# Side-chain replacements in a nanobody directed at a LuxR family protein

The target, a regulatory LuxR family protein from Actinomycetes: MAYALEESLAPTPPPPANEATAPLTRRERQVADLVARGMTNNEIAAELTISRRTAEGHVEHILTKLGFTSRAQIAAWAARHHEPEARNGSLSAP

The starting binder, a 123-residue nanobody (VHH): QVKLEESGGGSVQAGGSLRLSCAASGHTDNILPMGWFRQVPGKEREGVARIYTKYGNTWYADSVRDRFTISQDNAKNTVYLQMNSLKLEDTAIYYCTLDQEDEDDPDDFVRVWGQGTQVTVSS

The predicted pose of the binder on its target:
């Protein structure tokens, strides 16, 4: 009881462990997937109906959050964390 | 209404060191990075270093990696750029930045810029 009250009175910290990676926002996850598909910032901007500057900024944020230095690293990461099955593939897949 | 106050610029001989500071005040409730850009007159601004102050993740441009270190003092809402082994090509105006979520458009962000501080490296 006392420890629970103590924790609830503390500022809401990031995850309790000293984590190395900030979470991607919903928009940043969308941008990462589009980068994995080989899209340029202009193409991402058109796809998401945002400015090229905003798309570029999202890529910069992703690089920083994931500890990457290049778009190719984003693409490789997104491919590994992207479901290989389509949304209706589980009904028709082996 | 975030304000950025930069300091620490100046002149130094090649091989020397400088430390830039950037203090943020006002509404700083964000999970987006603070960092540094630089601009040589007549050229585009380029990113130098970024840090997510809440999480500690960092990024560096290849040209400064292993020579520059970005760090933070969360108690002061301040980031620092330690610049070692300075080269002539590091001469530029250095701008502190802070990115915040746009209150009117959550899919966008607002980048706040400092006024810039001159760094001059001479032989």
């Amino acid at each position: 009881m006392a420890y629970a009250l103590e924790e609830s009175l503390a500022p809401t910290p990031p995850p309790p462990a000293n984590e190395a990676t900030a979470p991607l926002t919903r928009r940043e996850r969308q941008v990462a997937d589009l980068v994995a598909r080989g899209m340029t910032n202009n193409e991402i901007a058109a796809e998401l109906t945002i400015s090229r500057r905003t798309a570029e900024g999202h890529v910069e944020h992703i690089l920083t959050k994931l500890g990457f230095t290049s778009r190719a690293q984003i693409a490789a990461w997104a491919a590994r964390h992207h479901e290989p099955e389509a949304r209706n593939g589980s009904l028709s897949a082996p | 209404q975030v304000k950025l106050e930069e300091s620490g610029g100046g002149s130094v001989q090649a091989g020397g060191s400088l430390r830039l500071s950037c203090a943020a005040s006002g509404h700083t409730d964000n999970i987006l990075p603070m960092g540094w850009f630089r601009q040589v007159p007549g050229k585009e601004r380029e990113g130098v270093a970024r840090i997510y102050t809440k999480y500690g993740n960092t990024w560096y441009a290849d040209s400064v990696r292993d020579r520059f270190t970005i760090s933070q003092d969360n108690a002061k809402n301040t980031v620092y750029l330690q610049m070692n082994s300075l080269k002539l090509e590091d001469t530029a105006i250095y701008y502190c930045t802070l990115d915040q979520e746009d209150e009117d458009d959550p899919d966008d962000f607002v980048r706040v810029w400092g006024q810039g501080t001159q760094v001059t490296v001479s032989s």

The site centred on a helical surface bearing target T54, G57, H58, E60, H61, T64 and K65, with target R27 and loop residues A22 and P23 nearby. Binder CDR1 lay against target H61, CDR2 reached from target E60 to K65 and the loop, and CDR3 met target R27 and the stretch from T54 to H61.

All structures and binding effects described here were computed, not measured. Numbering is sequential along each chain and follows no antibody scheme, and residues not marked as the target's are the binder's. Each mutant was made from, and compared with, the incumbent, meaning the best design so far.

## The surroundings of target H61

Once L32→S and F109→L were made, the binder was predicted to grip more loosely than the incumbent. L32 had rested against target H61, and F109 had covered target T54, G57 and H61. The mutant could not be placed reliably, so a loss of nonpolar cover over the histidine was only a plausible cause.

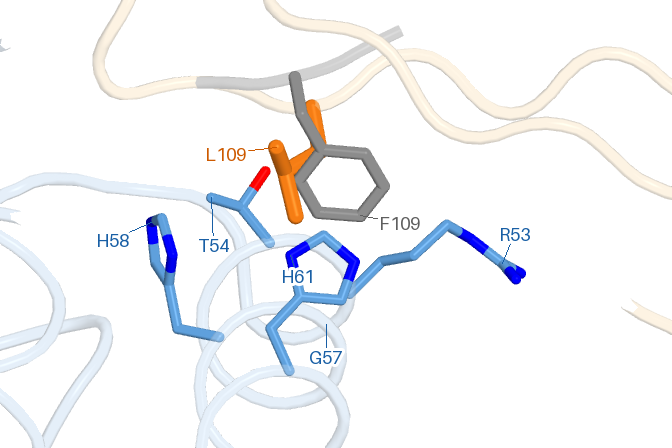
F109→L near target T54, G57, H58 and H61, with the old side chain gray, the new one orange and target residues blue. These views use one predicted model apiece and draw its polar contacts as dashes; the text counts only contacts that most of the models share.

With Y55→L and D99→G, predicted affinity worsened greatly. Y55 had lain against target A22 and P23, while D99 had hydrogen-bonded to target H61. No dependable pose emerged, but glycine cannot supply that side-chain bond and may also have loosened CDR3.

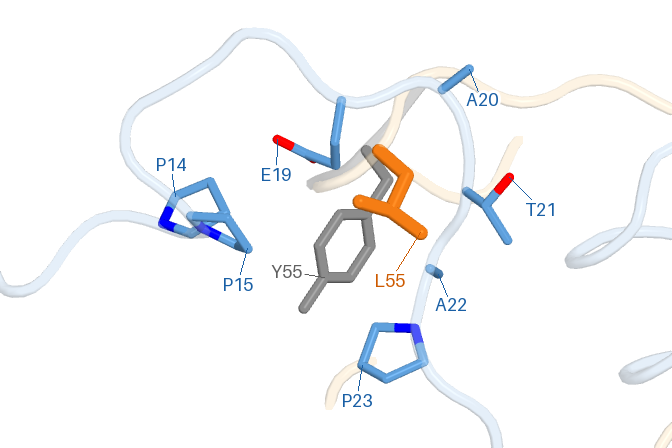
Y55→L near target A22 and P23, with the mutant laid onto the earlier design's pose.

The computed affinity of the P33→F and K54→A mutant came out far ahead, and it became the incumbent. P33 had touched only target H61, whereas F33 also reached target T64 and K65. A phenyl ring suits the histidine face, threonine methyl and lysine stem found there. Position 54 had no steady contact before or after, and Y55 lost target A22. The ring was the likelier contributor, although the replacements were not separated.

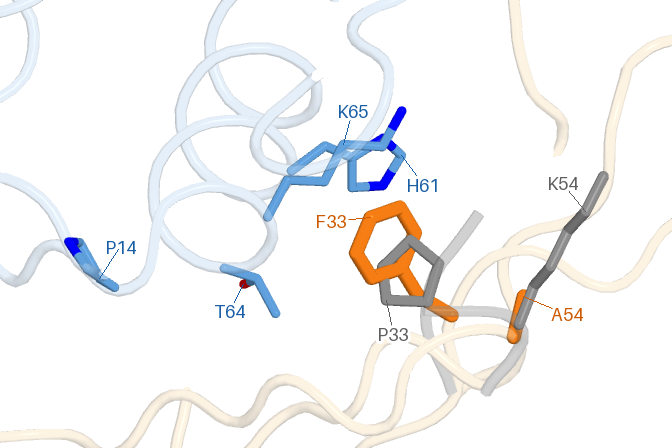
P33→F and K54→A with target H61, T64 and K65.

## CDR2 and CDR3 along the helical face

Adopting Y52→F and T58→P was predicted to leave the incumbent the better binder. Y52 had contacted target A22 and K65, but F52, lacking the hydroxyl, kept only the lysine. Position 58 grazed target T64 either way, and N57 lost its contact with that threonine. Either the missing hydroxyl or proline's backbone restraint could have unsettled CDR2.

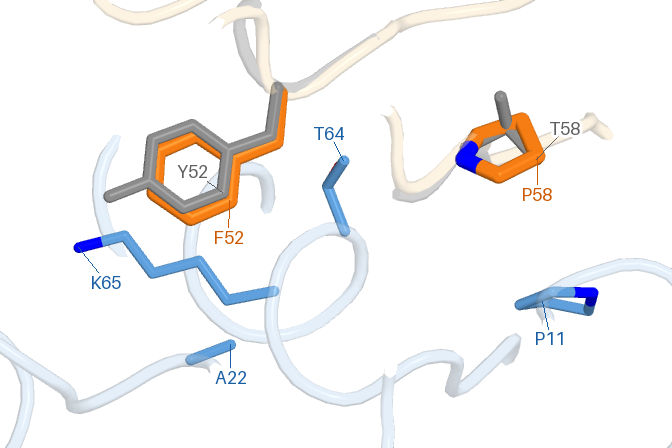
Y52→F and T58→P near target A22, T64 and K65, with the old binder laid onto the new pose.

For the F33→Y and D108→Y mutant, binding was expected to be far weaker than the incumbent's. Y33 retained target H61 and T64 but lost target K65. D108, by now only brushing target T54 and H58, gave way to a ring lying against target I50 and T54. A poorly accommodated hydroxyl at 33, or bulk and lost charge at 108, might have been responsible.

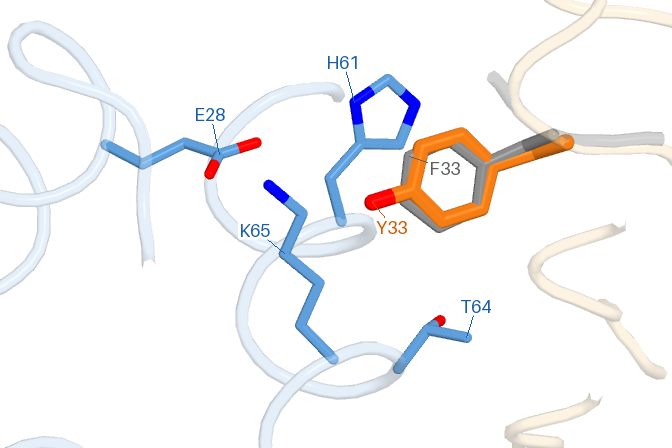
F33→Y with target H61, T64 and K65.

As a result of F109→L and R111→H, modelled affinity decreased sharply. Leucine kept the phenylalanine's contacts with target G57, H58 and H61 but no longer reached target T54. R111 had formed a salt bridge with target E60; H111 instead leaned on target R53 and hydrogen-bonded to its backbone. W113 also met that arginine, but the new contacts apparently did not compensate.

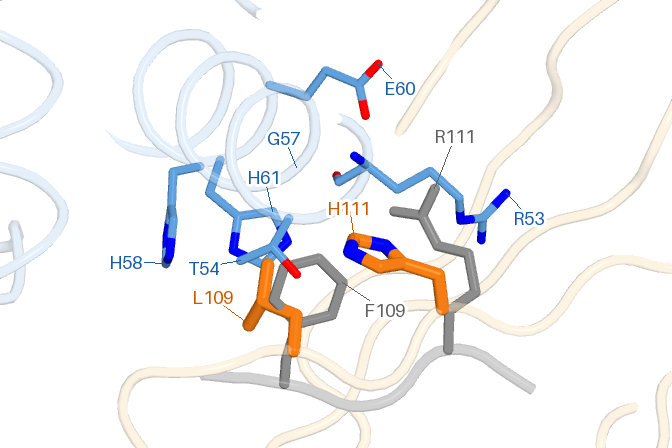
F109→L and R111→H with target R53, T54, E60 and H61.

Once M34→R and Y52→F were made, the predicted grip was far looser. The pose shifted, F52 again kept target K65 but lost target A22, and N57 lost target T64. Position 34 had no steady target contact in either form. It usually points into a nanobody's core, so a charge there may have disturbed the support for the loops.

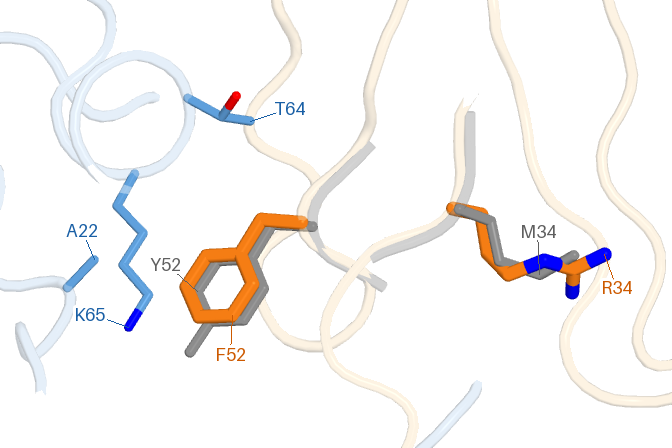
Y52→F and M34→R with target A22, T64 and K65, the old binder laid onto the new pose.

With I51→V and F109→R, computed affinity worsened markedly, and no trustworthy pose was obtained. I51 had only skimmed target T64, whereas F109 had lain across the helix at target G57. Glycine leaves a shallow hollow on a helix, which probably suited a flat ring better than a flexible, charged chain.

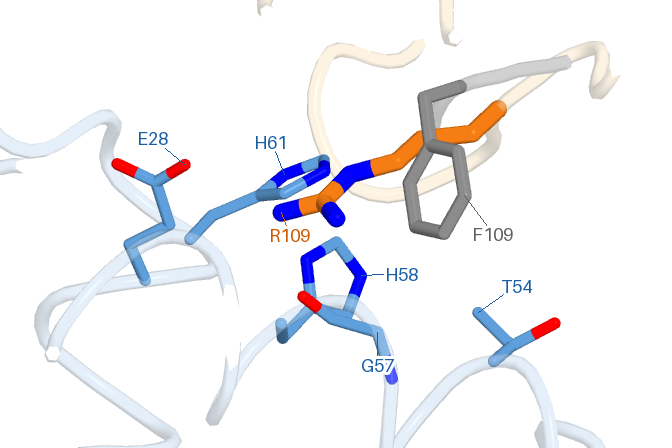
F109→R near target T54, G57, H58 and H61, with the mutant laid onto the earlier design's pose.

The predicted affinity of the Y52→Q and F109→Q mutant came out far behind the incumbent's, and the binder adopted a different pose. Q52 left target A22 and K65 to touch target A75 and hydrogen-bond to the backbone of target A72. Q109 left the helical face for target T40, bonding to target R71 and the backbone of target G38. The relocation suggested that one or both rings had helped to define the original site.

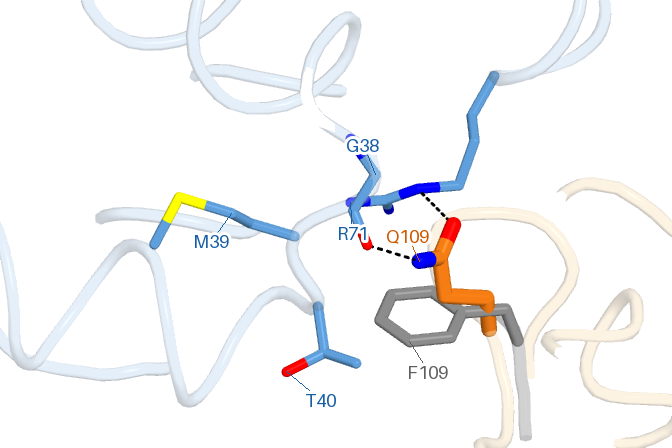
F109→Q near target G38, T40 and R71, with the old binder laid onto the new pose.

## Polar contacts and the edges of the site

Adopting D108→Y and R111→Y was predicted to leave the incumbent much the better binder. Y108 made fuller contact with target T54 than the aspartate had. Y111 settled against target R53 in place of the salt bridge to target E60, and D99 lost its close packing with target H61. Added aromatic surface seemed a poor substitute for the charge pair.

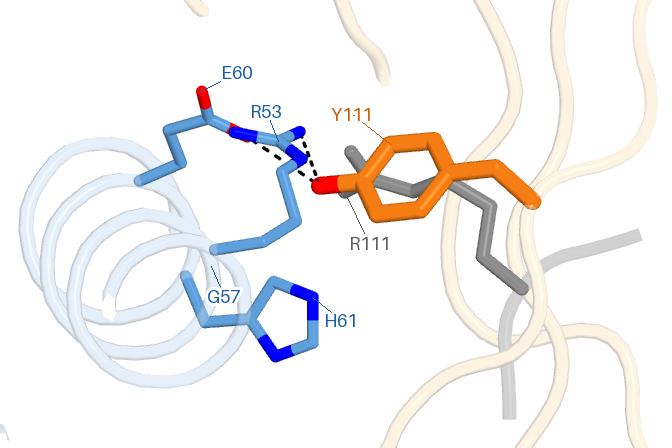
R111→Y with target R53, G57, E60 and H61.

For the Y55→F and R111→G mutant, expected binding was far weaker, and the pose was uncertain. Y55 had rested on target P23, and its replacement removed only a hydroxyl. Glycine at 111 removed the whole side chain that had paired with target E60, making it the more probable cause.

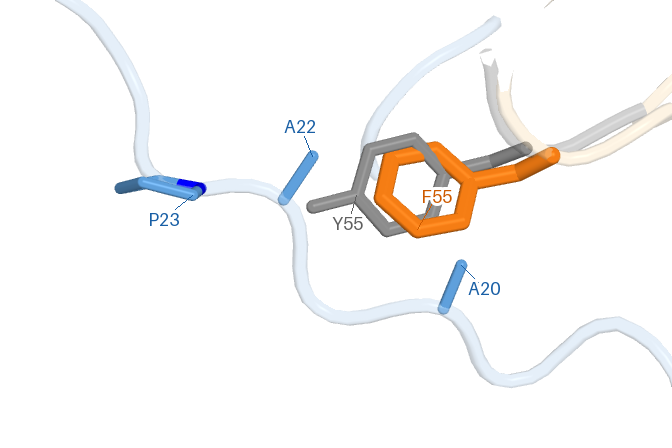
Y55→F with target A20, A22 and P23.

After Y55→H and N57→S, modelled affinity held about level, and the incumbent was retained. H55 gave up the contact with target P23. N57 had lain against target T64 and K65 and bonded to the lysine's backbone, whereas the shorter serine scarcely reached either. Elsewhere, D107 gained a salt bridge with target R26. The lost contacts may have been dispensable, or offset by this gain.

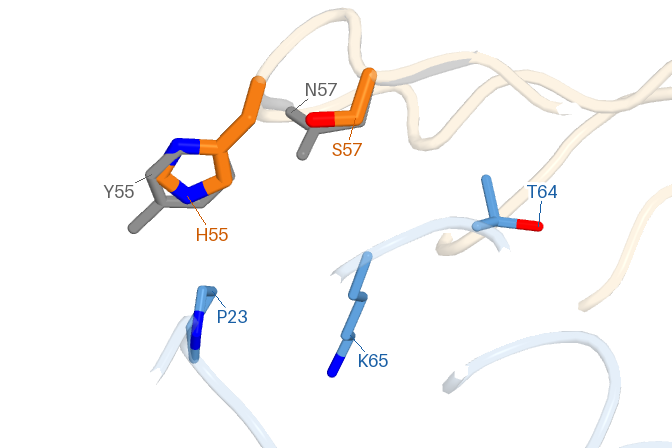
N57→S and Y55→H near target P23, T64 and K65, with the old binder laid onto the new pose.

Once R50→E and D108→E were made, the binder was predicted to hold the target far more loosely. In the incumbent, R50 formed a salt bridge with target E60 and a hydrogen bond with target T64, while D108 made only glancing contacts. No reliable pose was found, but repulsion between E50 and target E60 was a reasonable inference.

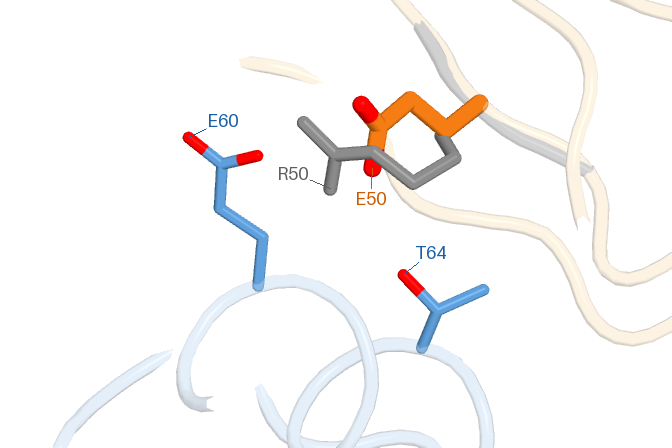
R50→E near target E60 and T64, with the mutant laid onto the earlier design's pose.

With D107→A and F109→N, predicted affinity worsened severely, and the binder's placement was unresolved. Alanine shortened and neutralized the side chain that had touched target R27. Asparagine put a small polar group where the ring had covered target T54, G57, H58 and H61. Either loss could have contributed.

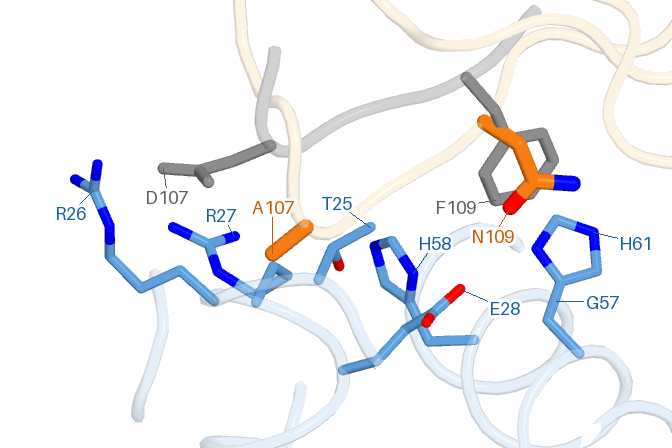
D107→A and F109→N near target R27, G57, H58 and H61, with the mutant laid onto the earlier design's pose.

The computed affinity of the R50→Y and R111→F mutant came out far behind. Both arginines had formed salt bridges with target E60, which neutral rings cannot do. The mutant gave no convincing pose, consistent with a need for positive charge opposite this glutamate.

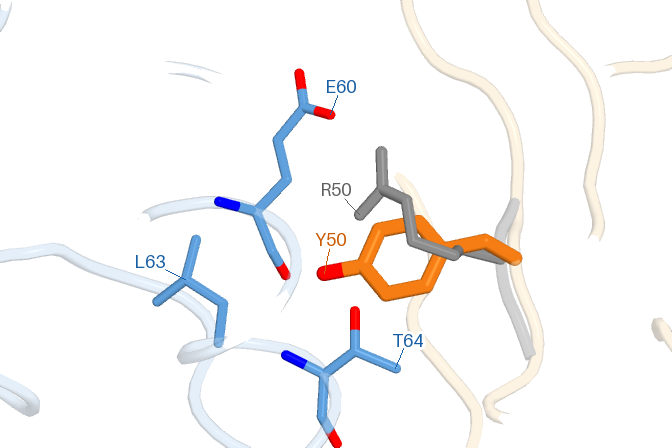
R50→Y near target E60, L63 and T64, with the mutant laid onto the earlier design's pose.

## The target loop and the charged patches

Adopting Y52→I and D108→N was predicted to leave the incumbent the stronger binder. I52 kept target K65 and exchanged target A22 for T64, while N108 gained a hydrogen bond to target H58. Y55 picked up target T21 and A22. N57 also met target T21, but lost target T64 and its bond to the backbone of target K65. CDR2 appeared to have gained loop contacts at the expense of its fit on the helix.

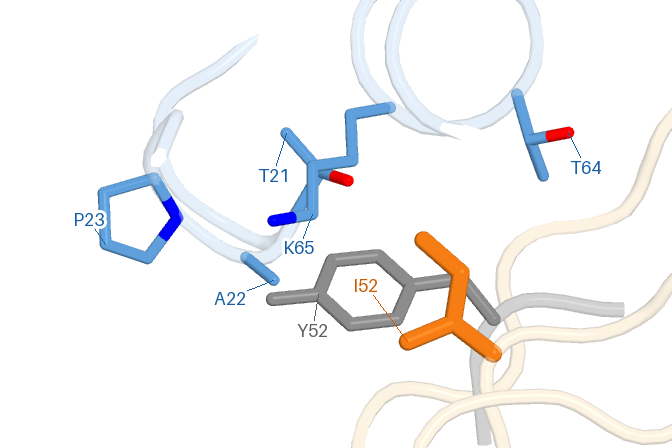
Y52→I with target T21, A22, T64 and K65.

For the T58→I and D107→E mutant, binding was expected to be stronger, and it became the incumbent. Position 58 still only grazed target T64. D107 had touched target R27 alone, whereas E107 lay along target R26 and R27, forming a salt bridge with the former and a hydrogen bond to the backbone of the latter. The extra methylene probably gave the acid better reach, though a contribution from I58 could not be excluded.

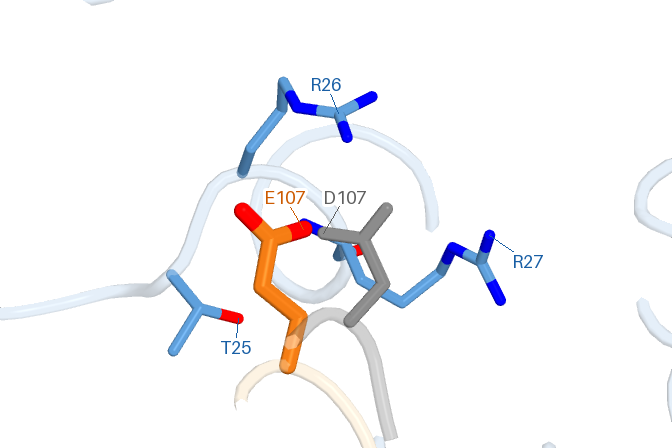
D107→E with target T25, R26 and R27.

As a result of D29→Y and Y55→M, predicted affinity increased, and both were carried forward. Y55 had no steady contact in the incumbent, but flexible, nonpolar M55 settled against target A22. Position 29 made no lasting contact before or after, and E107 lost its bond to the backbone of target R27. The methionine may have helped, but the contacts did not fully explain the gain.

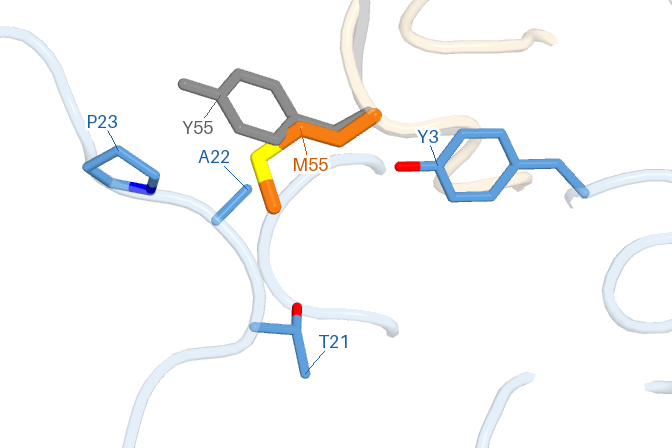
Y55→M near target T21, A22 and P23, with the old binder laid onto the new pose.

Once F33→L and R111→Y were made, the modelled grip was far looser than the incumbent's, and neither was kept. The replacements removed both the ring spanning target H61, T64 and K65 and a charge paired with target E60. No reliable pose emerged, and their separate costs remained unknown.

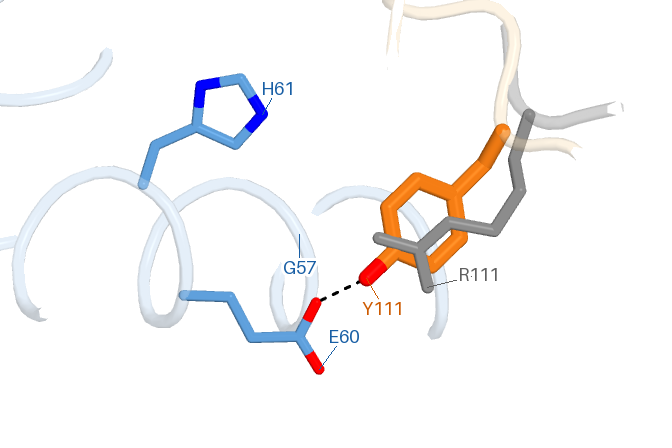
R111→Y with target G57, E60 and H61.

## The interface as a whole

The best design overall: QVKLEESGGGSVQAGGSLRLSCAASGHTYNILFMGWFRQVPGKEREGVARIYTAMGNIWYADSVRDRFTISQDNAKNTVYLQMNSLKLEDTAIYYCTLDQEDEDDPEDFVRVWGQGTQVTVSS

It carried D29→Y, P33→F, K54→A, Y55→M, T58→I and D107→E. Its interface was modelled with confidence, and it was predicted to bind far better than the starting nanobody.

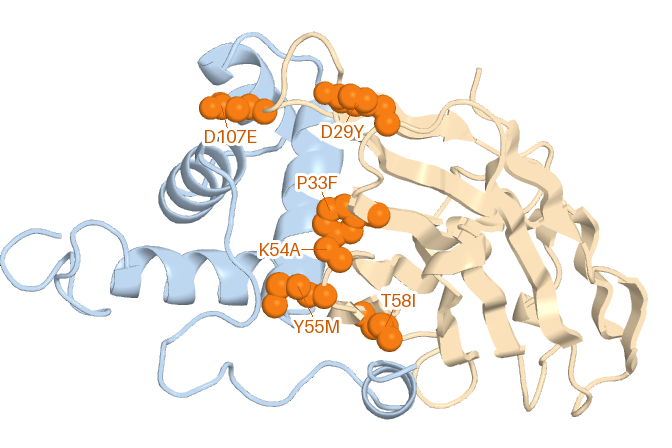
The whole final complex, with the target pale blue, the binder pale orange and side chains that differ from the start as orange spheres.

Because replacements came in pairs, preferences at single positions remained inferences. The predictions favored phenylalanine at both 33 and 109, one covering target H61, T64 and K65 and the other target T54, G57, H58 and H61. They also favored complementary charges: arginines at 50 and 111 facing target E60, and glutamate at 107, which formed salt bridges with target R26 and R27 in the final model. Support came from D99 bonding to target H61, Y52 spanning target A22 and K65, and N57 and W59 against target T64, although W59 was never varied. Positions 55 and 57 seemed more tolerant, and the best design placed a nonpolar methionine at 55 against the target loop.

The predictions disfavored every mutant that replaced F33, F109, Y52, D99 or either arginine, even conservatively, as well as those that altered D108 or put a charge at 34. New contacts elsewhere did not make up for lost aromatic cover on the helix or lost charge pairing with target E60.